Changes to a minibinder against a Bradyrhizobium DUF3892 protein

The target was a DUF3892 domain-containing protein from Bradyrhizobium.

Target sequence: MAQTGNRGTYQNRPVRPPRPVSKLVRQLAEMGDTRMPKRVRIRCINKTDRRNAHERIKNVGGVNSDGTRWKLSVKKTIRDIESREWEYYVEESGVTVEVIVATDGRHKYIKTTVDGIQPDNLVALPECP

Starting binder sequence: MSEELFDEIIRKGRELNRKYSSKGQAKKAFSAYLISIQDGLSDADLDRIVLEFLRKLMNNPSW

A model of the two together, with the target as the first chain:
Amino acid sequence: MAQTGNRGTYQNRPVRPPRPVSKLVRQLAEMGDTRMPKRVRIRCINKTDRRNAHERIKNVGGVNSDGTRWKLSVKKTIRDIESREWEYYVEESGVTVEVIVATDGRHKYIKTTVDGIQPDNLVALPECP
Amino acid sequence: MSEELFDEIIRKGRELNRKYSSKGQAKKAFSAYLISIQDGLSDADLDRIVLEFLRKLMNNPSW
Repeated sequence: MAQTGNRGTYQNRPVRPPRPVSKLVRQLAEMGDTRMPKRVRIRCINKTDRRNAHERIKNVGGVNSDGTRWKLSVKKTIRDIESREWEYYVEESGVTVEVIVATDGRHKYIKTTVDGIQPDNLVALPECP
Repeated sequence: MSEELFDEIIRKGRELNRKYSSKGQAKKAFSAYLISIQDGLSDADLDRIVLEFLRKLMNNPSW
């Protein structure tokens, strides 16, 4: 610890080492994209007055493990699924049902996979606050 | 660190998450940001910030 203090001067004196980057900060840069999508439970929706599949659902939402709520538009949900960044599911009576993107030939929408057809378990969920 | 500063830094993390199309790019950008401000923060502060960023990124689809 006993160093002669000639900071910022000629190179032949002891040099204060640069502060090492925090291990977690460095690891953050190296993590990259997740190869497996994150799985999230949808617990609620917001419905429209429209009955067709591509307009029926306005938003989806749920509760994070820390108790905070989340909500997003159906458009964002579709982008999340198609980018493989997130997977969404519903759970009813102990049964987990995956949510997928579907099309009516012109429009994309979301649905559950159990039936492969409409109606699905999404529209039975409670309204999001 | 103050809670105001912590919240400000996390808001920056959210901005970067929304700016980039991939989580990997957002992580690299946030790492570079933290390095640029690290002189004012302890390692414990930085660890707390990274862990909260990751918690939001991995567990909150609307963040």

All structures and binding outcomes described here came from computation, and none was measured.

Round 1 made the change D47V in the binder's third helix, where Asp47 hydrogen-bonded to target Ser22 and rested against target Leu24. The predicted effect on binding was detrimental relative to the baseline, the best design so far, which was then the starting sequence. The variant could not be placed reliably on the target, so its contacts were unknown. A valine side chain cannot accept a hydrogen bond, and losing the link to Ser22 was a likely cost.

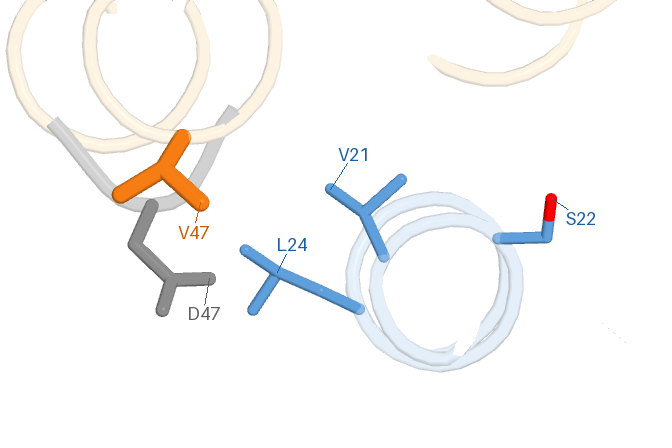
D47V beside target Val21, Ser22 and Leu24, with the old side chain in gray, the new one in orange and target residues in blue. Only one of the repeated predictions is pictured each time, with dashes for its possible hydrogen bonds; the text follows the consensus of the predictions, so the two can differ.

Round 2 combined S31I and N59S. Binder Ser31, in the second helix, hydrogen-bonded to the backbone of target Val25 and lay against Leu28 and Ala29, while binder Asn59, in the third helix, only grazed target Asn64 and Trp86. Against the target, the variant was predicted to perform far worse than the baseline. No dependable complex emerged. Isoleucine lacks serine's hydroxyl and may have crowded the target helix, but the two changes were not tested apart.

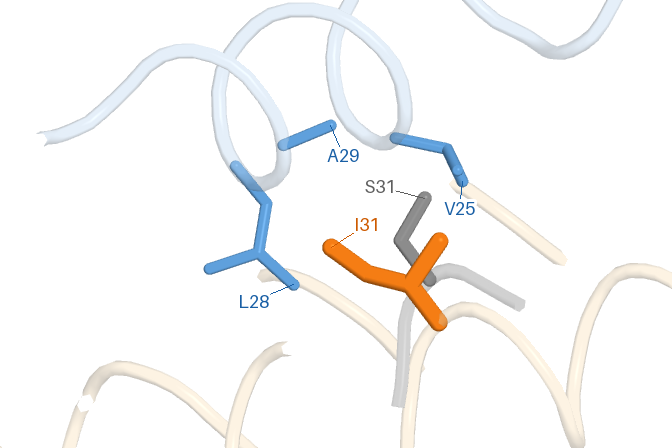
S31I with target Val25, Leu28 and Ala29.

Round 3 paired L51V and L57F in the third helix. Binder Leu51 contacted target Leu24, and binder Leu57 just reached target Trp86. Adding the pair was expected to make binding weaker, and the variant's position on the target was uncertain. The shorter valine might have fallen short of Leu24, or the phenylalanine ring might have needed more room than was available.

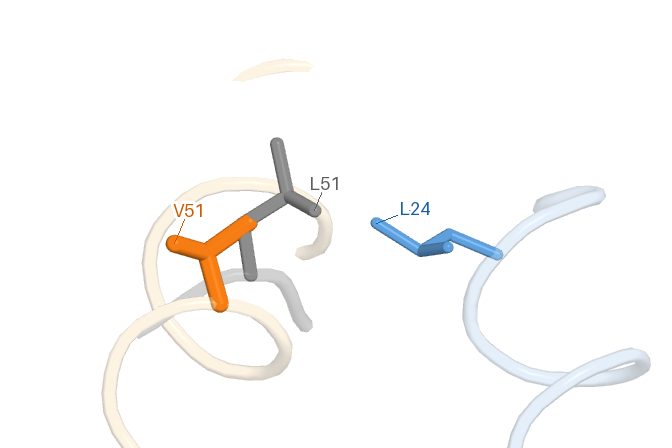
L51V with target Leu24.

Round 4 tried S62V in the binder's C-terminal loop, where Ser62 sat against target Leu72. The computed effect on binding was unfavorable, and there was no trustworthy model of the new contacts. Although valine would seem a natural partner for leucine, its branched side chain may have been too bulky here or restricted the shape of the loop.

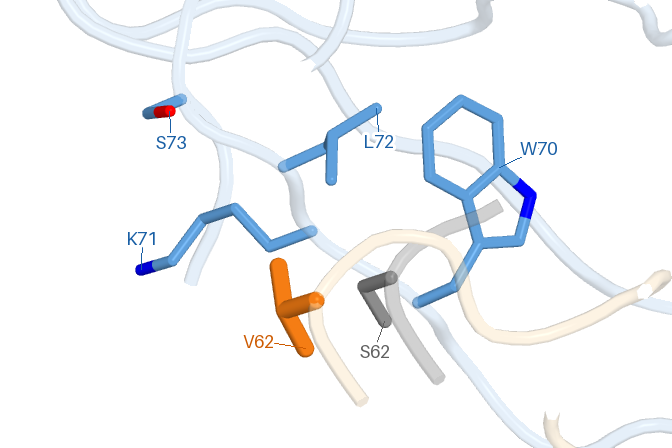
S62V with target Trp70, Lys71, Leu72 and Ser73.

Round 5 introduced I35T in the second helix, where binder Ile35 touched target Val21 and Val25. The variant was predicted to perform on par with the baseline, which stayed as it was. Thr35 kept the contact with Val21 but not Val25, and binder Gln38 also came to touch Val21. Threonine is branched like isoleucine, though smaller and more polar, and the result suggested that a large hydrophobic side chain was dispensable here.

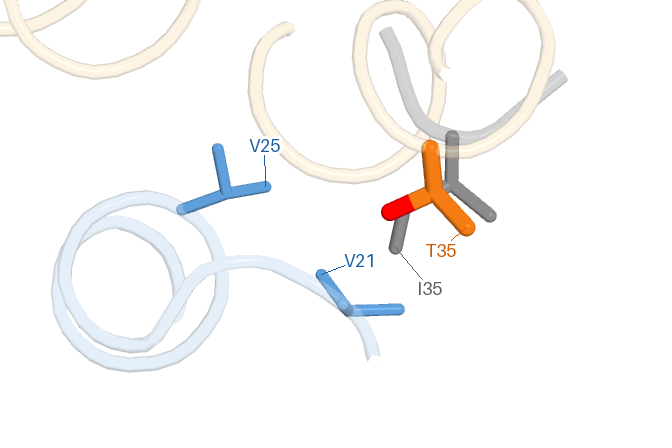
I35T with target Val21 and Val25.

Round 6 made the change K27M in the second helix. Binder Lys27 lay along target Leu28 and Met31 and hydrogen-bonded to the backbone of target Gly32. Adding K27M was expected to weaken binding. Met27 packed against all of those residues, but without the hydrogen bond. Nearby, binder Lys23 and Gly24 lost their backbone hydrogen bonds to target Asp33, and Lys23 gained one to target Glu85 along with a contact to Trp86. Binder Lys28 shifted from target Ala29 to Gly32. In this setting, the new contacts apparently did not make up for those lost.

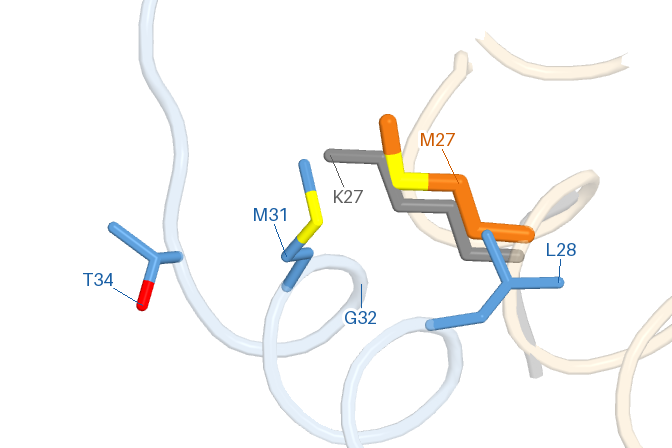
K27M with target Leu28, Met31, Gly32 and Thr34.

Round 7 tested P61K in the C-terminal loop. Binder Pro61 nestled among Val40, Trp70, Leu72, Trp86 and Tyr88 on the target's strands. The modelled effect on binding was detrimental, and no reliable bound arrangement was found. Proline's compact, nonpolar ring suits such an aromatic and aliphatic patch, whereas lysine probably brought an unwelcome charge and loosened the loop.

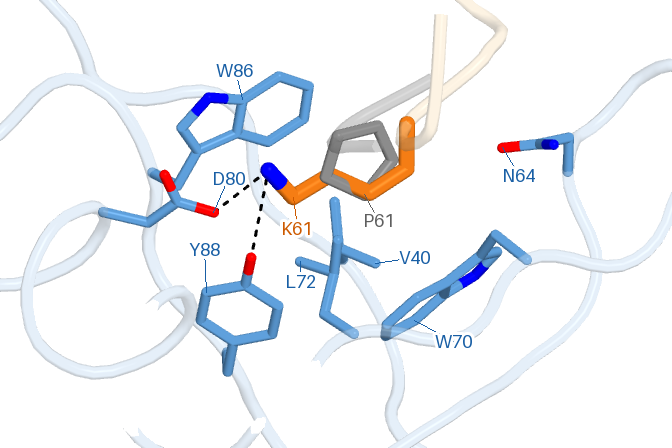
P61K with target Val40, Asn64, Trp70, Leu72, Asp80, Trp86 and Tyr88.

Round 8 combined K23V and D39L in the second helix. Binder Lys23 lay against target Glu85 in a salt bridge, and its backbone hydrogen-bonded to target Asp33. Binder Asp39 made only marginal contact with target Arg19. Against the target, the variant was computed to perform worse than the baseline. Its contacts could not be established. Each change removed a charge near an opposite one on the target, so lost electrostatic attraction was a plausible cause, though neither could be singled out.

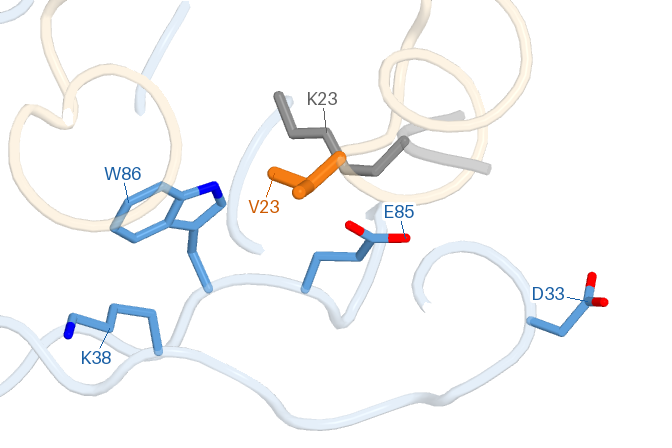
K23V with target Asp33, Lys38, Glu85 and Trp86.

Round 9 paired L41E and D47L. Binder Leu41, in the loop between the second and third helices, hydrogen-bonded through its backbone to target Arg19, and binder Asp47 bonded to target Ser22 and touched Leu24. Adding both was expected to make binding much weaker. The model gave no clear placement. As in round 1, a nonpolar residue at position 47 could not supply the Ser22 bond. Glutamate could in principle have kept the backbone bond at position 41, but might have unsettled the loop.

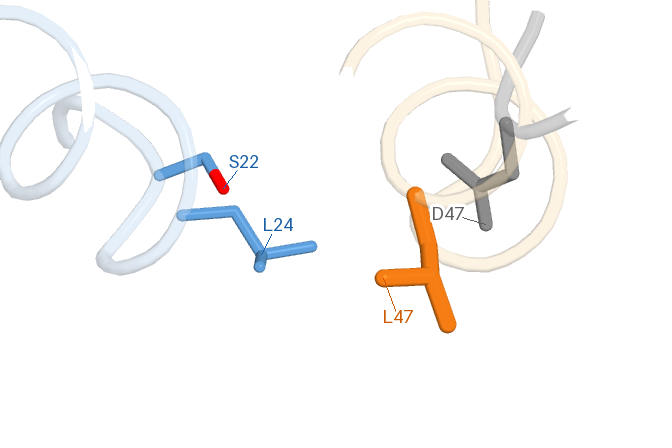
D47L with target Ser22 and Leu24.

Round 10 tried N59E at the end of the third helix, where binder Asn59 lightly brushed target Asn64 and Trp86. The predicted effect on binding was favorable, and this variant became the baseline. Glu59 formed a hydrogen bond to target Ser65. The longer side chain probably let a little-used position reach a polar partner in that target loop.

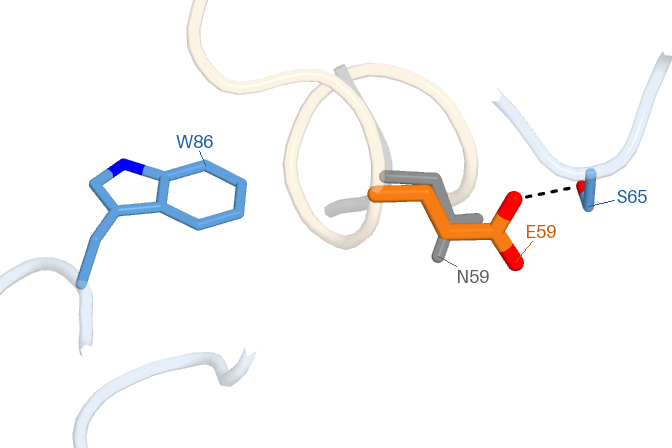
N59E with target Ser65 and Trp86.

Round 11 made the change S62A, at the binder loop serine that contacted target Leu72. The variant was predicted to perform about as well as the baseline and was not carried forward. Ala62 touched target Trp70 as well as Leu72, without evident benefit. Set beside the valine of round 4, this suggested that the position could do without its hydroxyl provided the side chain stayed small.

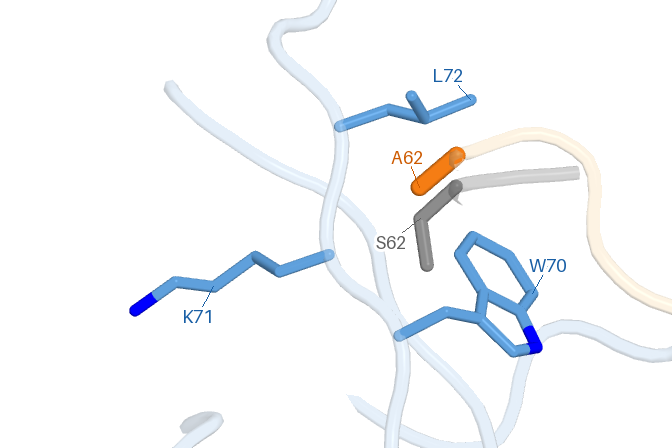
S62A with target Trp70, Lys71 and Leu72.

Round 12 combined E59I and P61K. Binder Glu59 hydrogen-bonded to target Ser65, while binder Pro61 occupied the hydrophobic patch around target Trp70 and Trp86 and, in this baseline, made a backbone hydrogen bond to target Lys76. Adding the pair was expected to weaken binding greatly, and the complex could not be modelled with confidence. P61K had already been unfavorable alone, and isoleucine's inability to make the side-chain bond to Ser65 probably added to the loss.

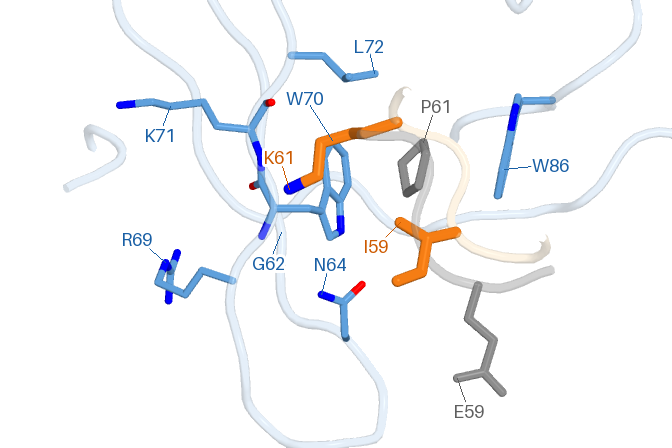
P61K and E59I laid onto the earlier design's pose, with target residues including Asn64, Trp70, Leu72 and Trp86.

Round 13 brought K27M and I35T together. Binder Lys27 still touched target Leu28 and Met31 and bonded to the Gly32 backbone, and binder Ile35 touched target Val21 and Val25. The computed effect on binding was favorable, so both changes joined N59E in the baseline. Met27 lay against Leu28, Met31 and Gly32, and Thr35 against Val21. Much of the rearrangement from round 6 recurred: the backbone bonds to target Asp33 were lost, binder Lys28 moved from Ala29 to Gly32, and the backbone of binder Lys23 bonded to target Glu85. This time Lys23 also hydrogen-bonded to the Glu85 backbone, which may have helped. Still, the contacts did not fully explain why an unfavorable change and a neutral one were beneficial together in a binder carrying Glu59.

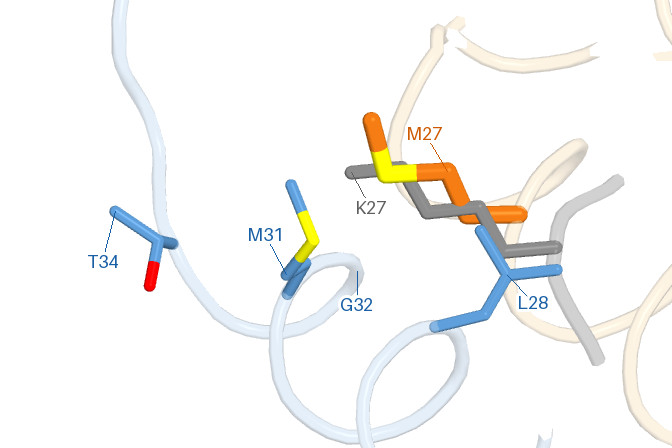
K27M with target Leu28, Met31, Gly32 and Thr34.

Round 14 applied S62A to this baseline, in which binder Ser62 only skimmed target Trp70, Lys71 and Leu72. Against the target, the variant was predicted to perform better than the baseline, and it was kept. Ala62 made equally faint contact, but its neighbors engaged more closely. Binder Glu59 gained a contact with target Asn64 and a hydrogen bond to the Ser65 backbone, and binder Asn60 reached target Trp70. Farther away, binder Thr35 and Gln38 drew back from target Val21. The benefit seemed indirect, perhaps from a better-seated loop, and given round 11 it appeared to depend on the rest of the sequence.

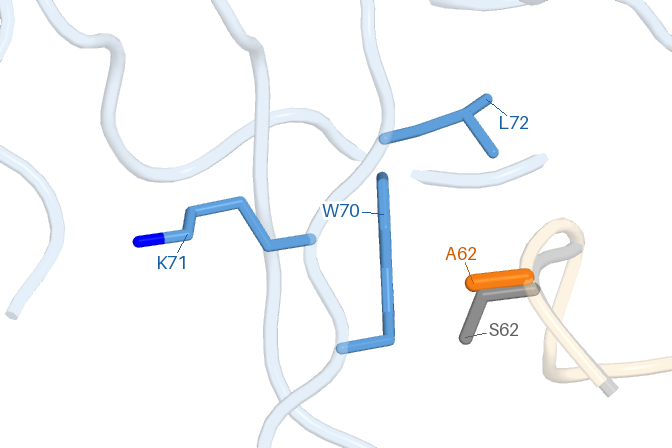
S62A with target Trp70, Lys71 and Leu72.

Round 15 paired G24L and T35L in the second helix. Binder Gly24 was at the edge of contact with target Gly32, as was binder Thr35 with target Val21 and Val25. Adding the two leucines was expected to make binding much weaker. No convincing bound structure was obtained. Extra bulk at either site might have held the helix away from the target, but this round could not separate the two.

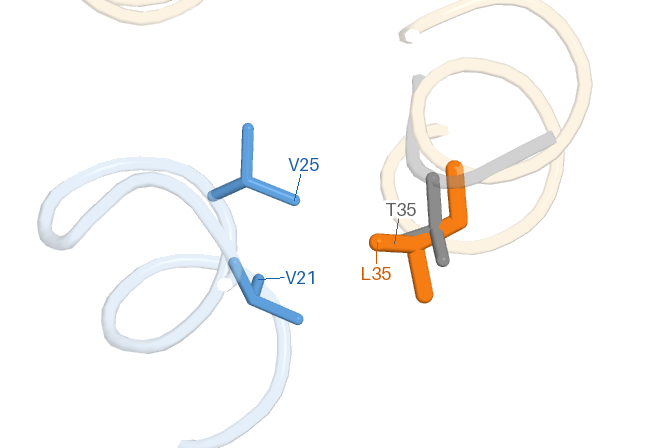
T35L with target Val21 and Val25.

Round 16 tested G24L alone, replacing the binder glycine that grazed target Gly32. The predicted effect on binding was strongly detrimental. Leu24 packed against Gly32, while binder Lys28 lost its own contact there. Leucine probably intruded where the two backbones approached each other. This change was thus sufficient for a large loss, and the part played by T35L in round 15 remained unknown.

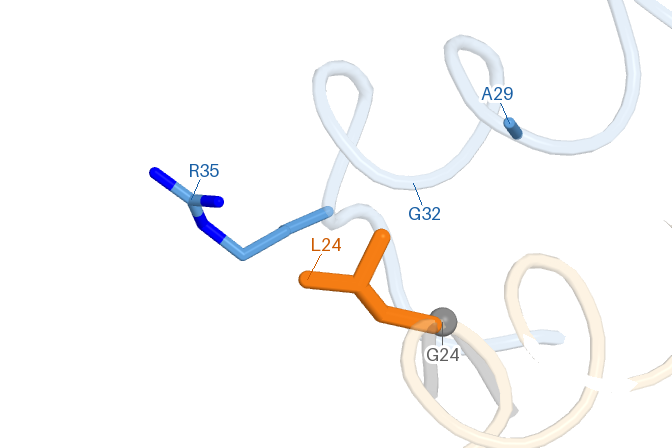
G24L with target Ala29, Gly32 and Arg35.

The best design overall came from round 14 and carried K27M, I35T, N59E and S62A. It was predicted to bind far better than the starting binder, and its interface was modelled with confidence.

Final binder sequence: MSEELFDEIIRKGRELNRKYSSKGQAMKAFSAYLTSIQDGLSDADLDRIVLEFLRKLMENPAW

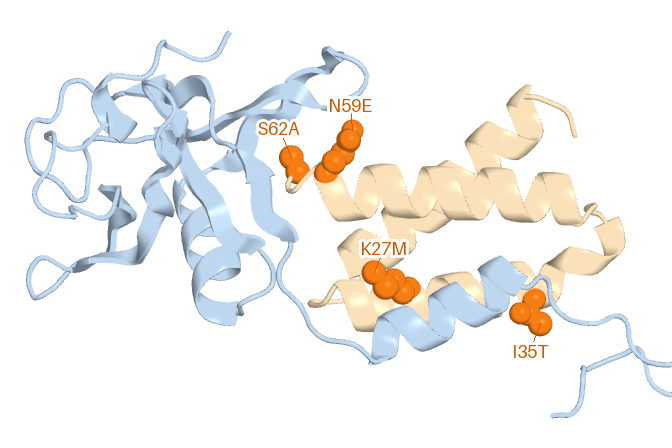
The whole final complex, with the target in pale blue, the binder in pale orange and the side chains that differ from the start as orange spheres.

The predictions favored a binder that covered two nonpolar areas of the target. Binder Met27, Phe30, Leu34, Leu46, Val50, Leu51, Phe53 and Leu54 covered the target helix bearing Leu24, Val25, Leu28 and Met31, while binder Pro61 sat among target Val40, Trp70, Leu72, Trp86 and Tyr88. Polar partners completed the interface: binder Asp47 with target Ser22, binder Ser31 with the target Val25 backbone, and binder Glu59 with target Ser65, despite the like charge of target Asp66 nearby. Binder Lys23, Lys28, Asp43 and Arg55 formed salt bridges with target Glu85, Asp33, Arg19 and Asp66, respectively.

The predictions also favored small residues at binder positions 24 and 62, namely glycine and alanine, and they favored Met27 only in the company of Thr35 and Glu59. They argued against leucine at 24, valine at 47 or 62, and lysine at 61. Less certainly, because the changes came in pairs, they argued against shortening Leu51 or putting hydrophobic side chains in place of Lys23 and Ser31.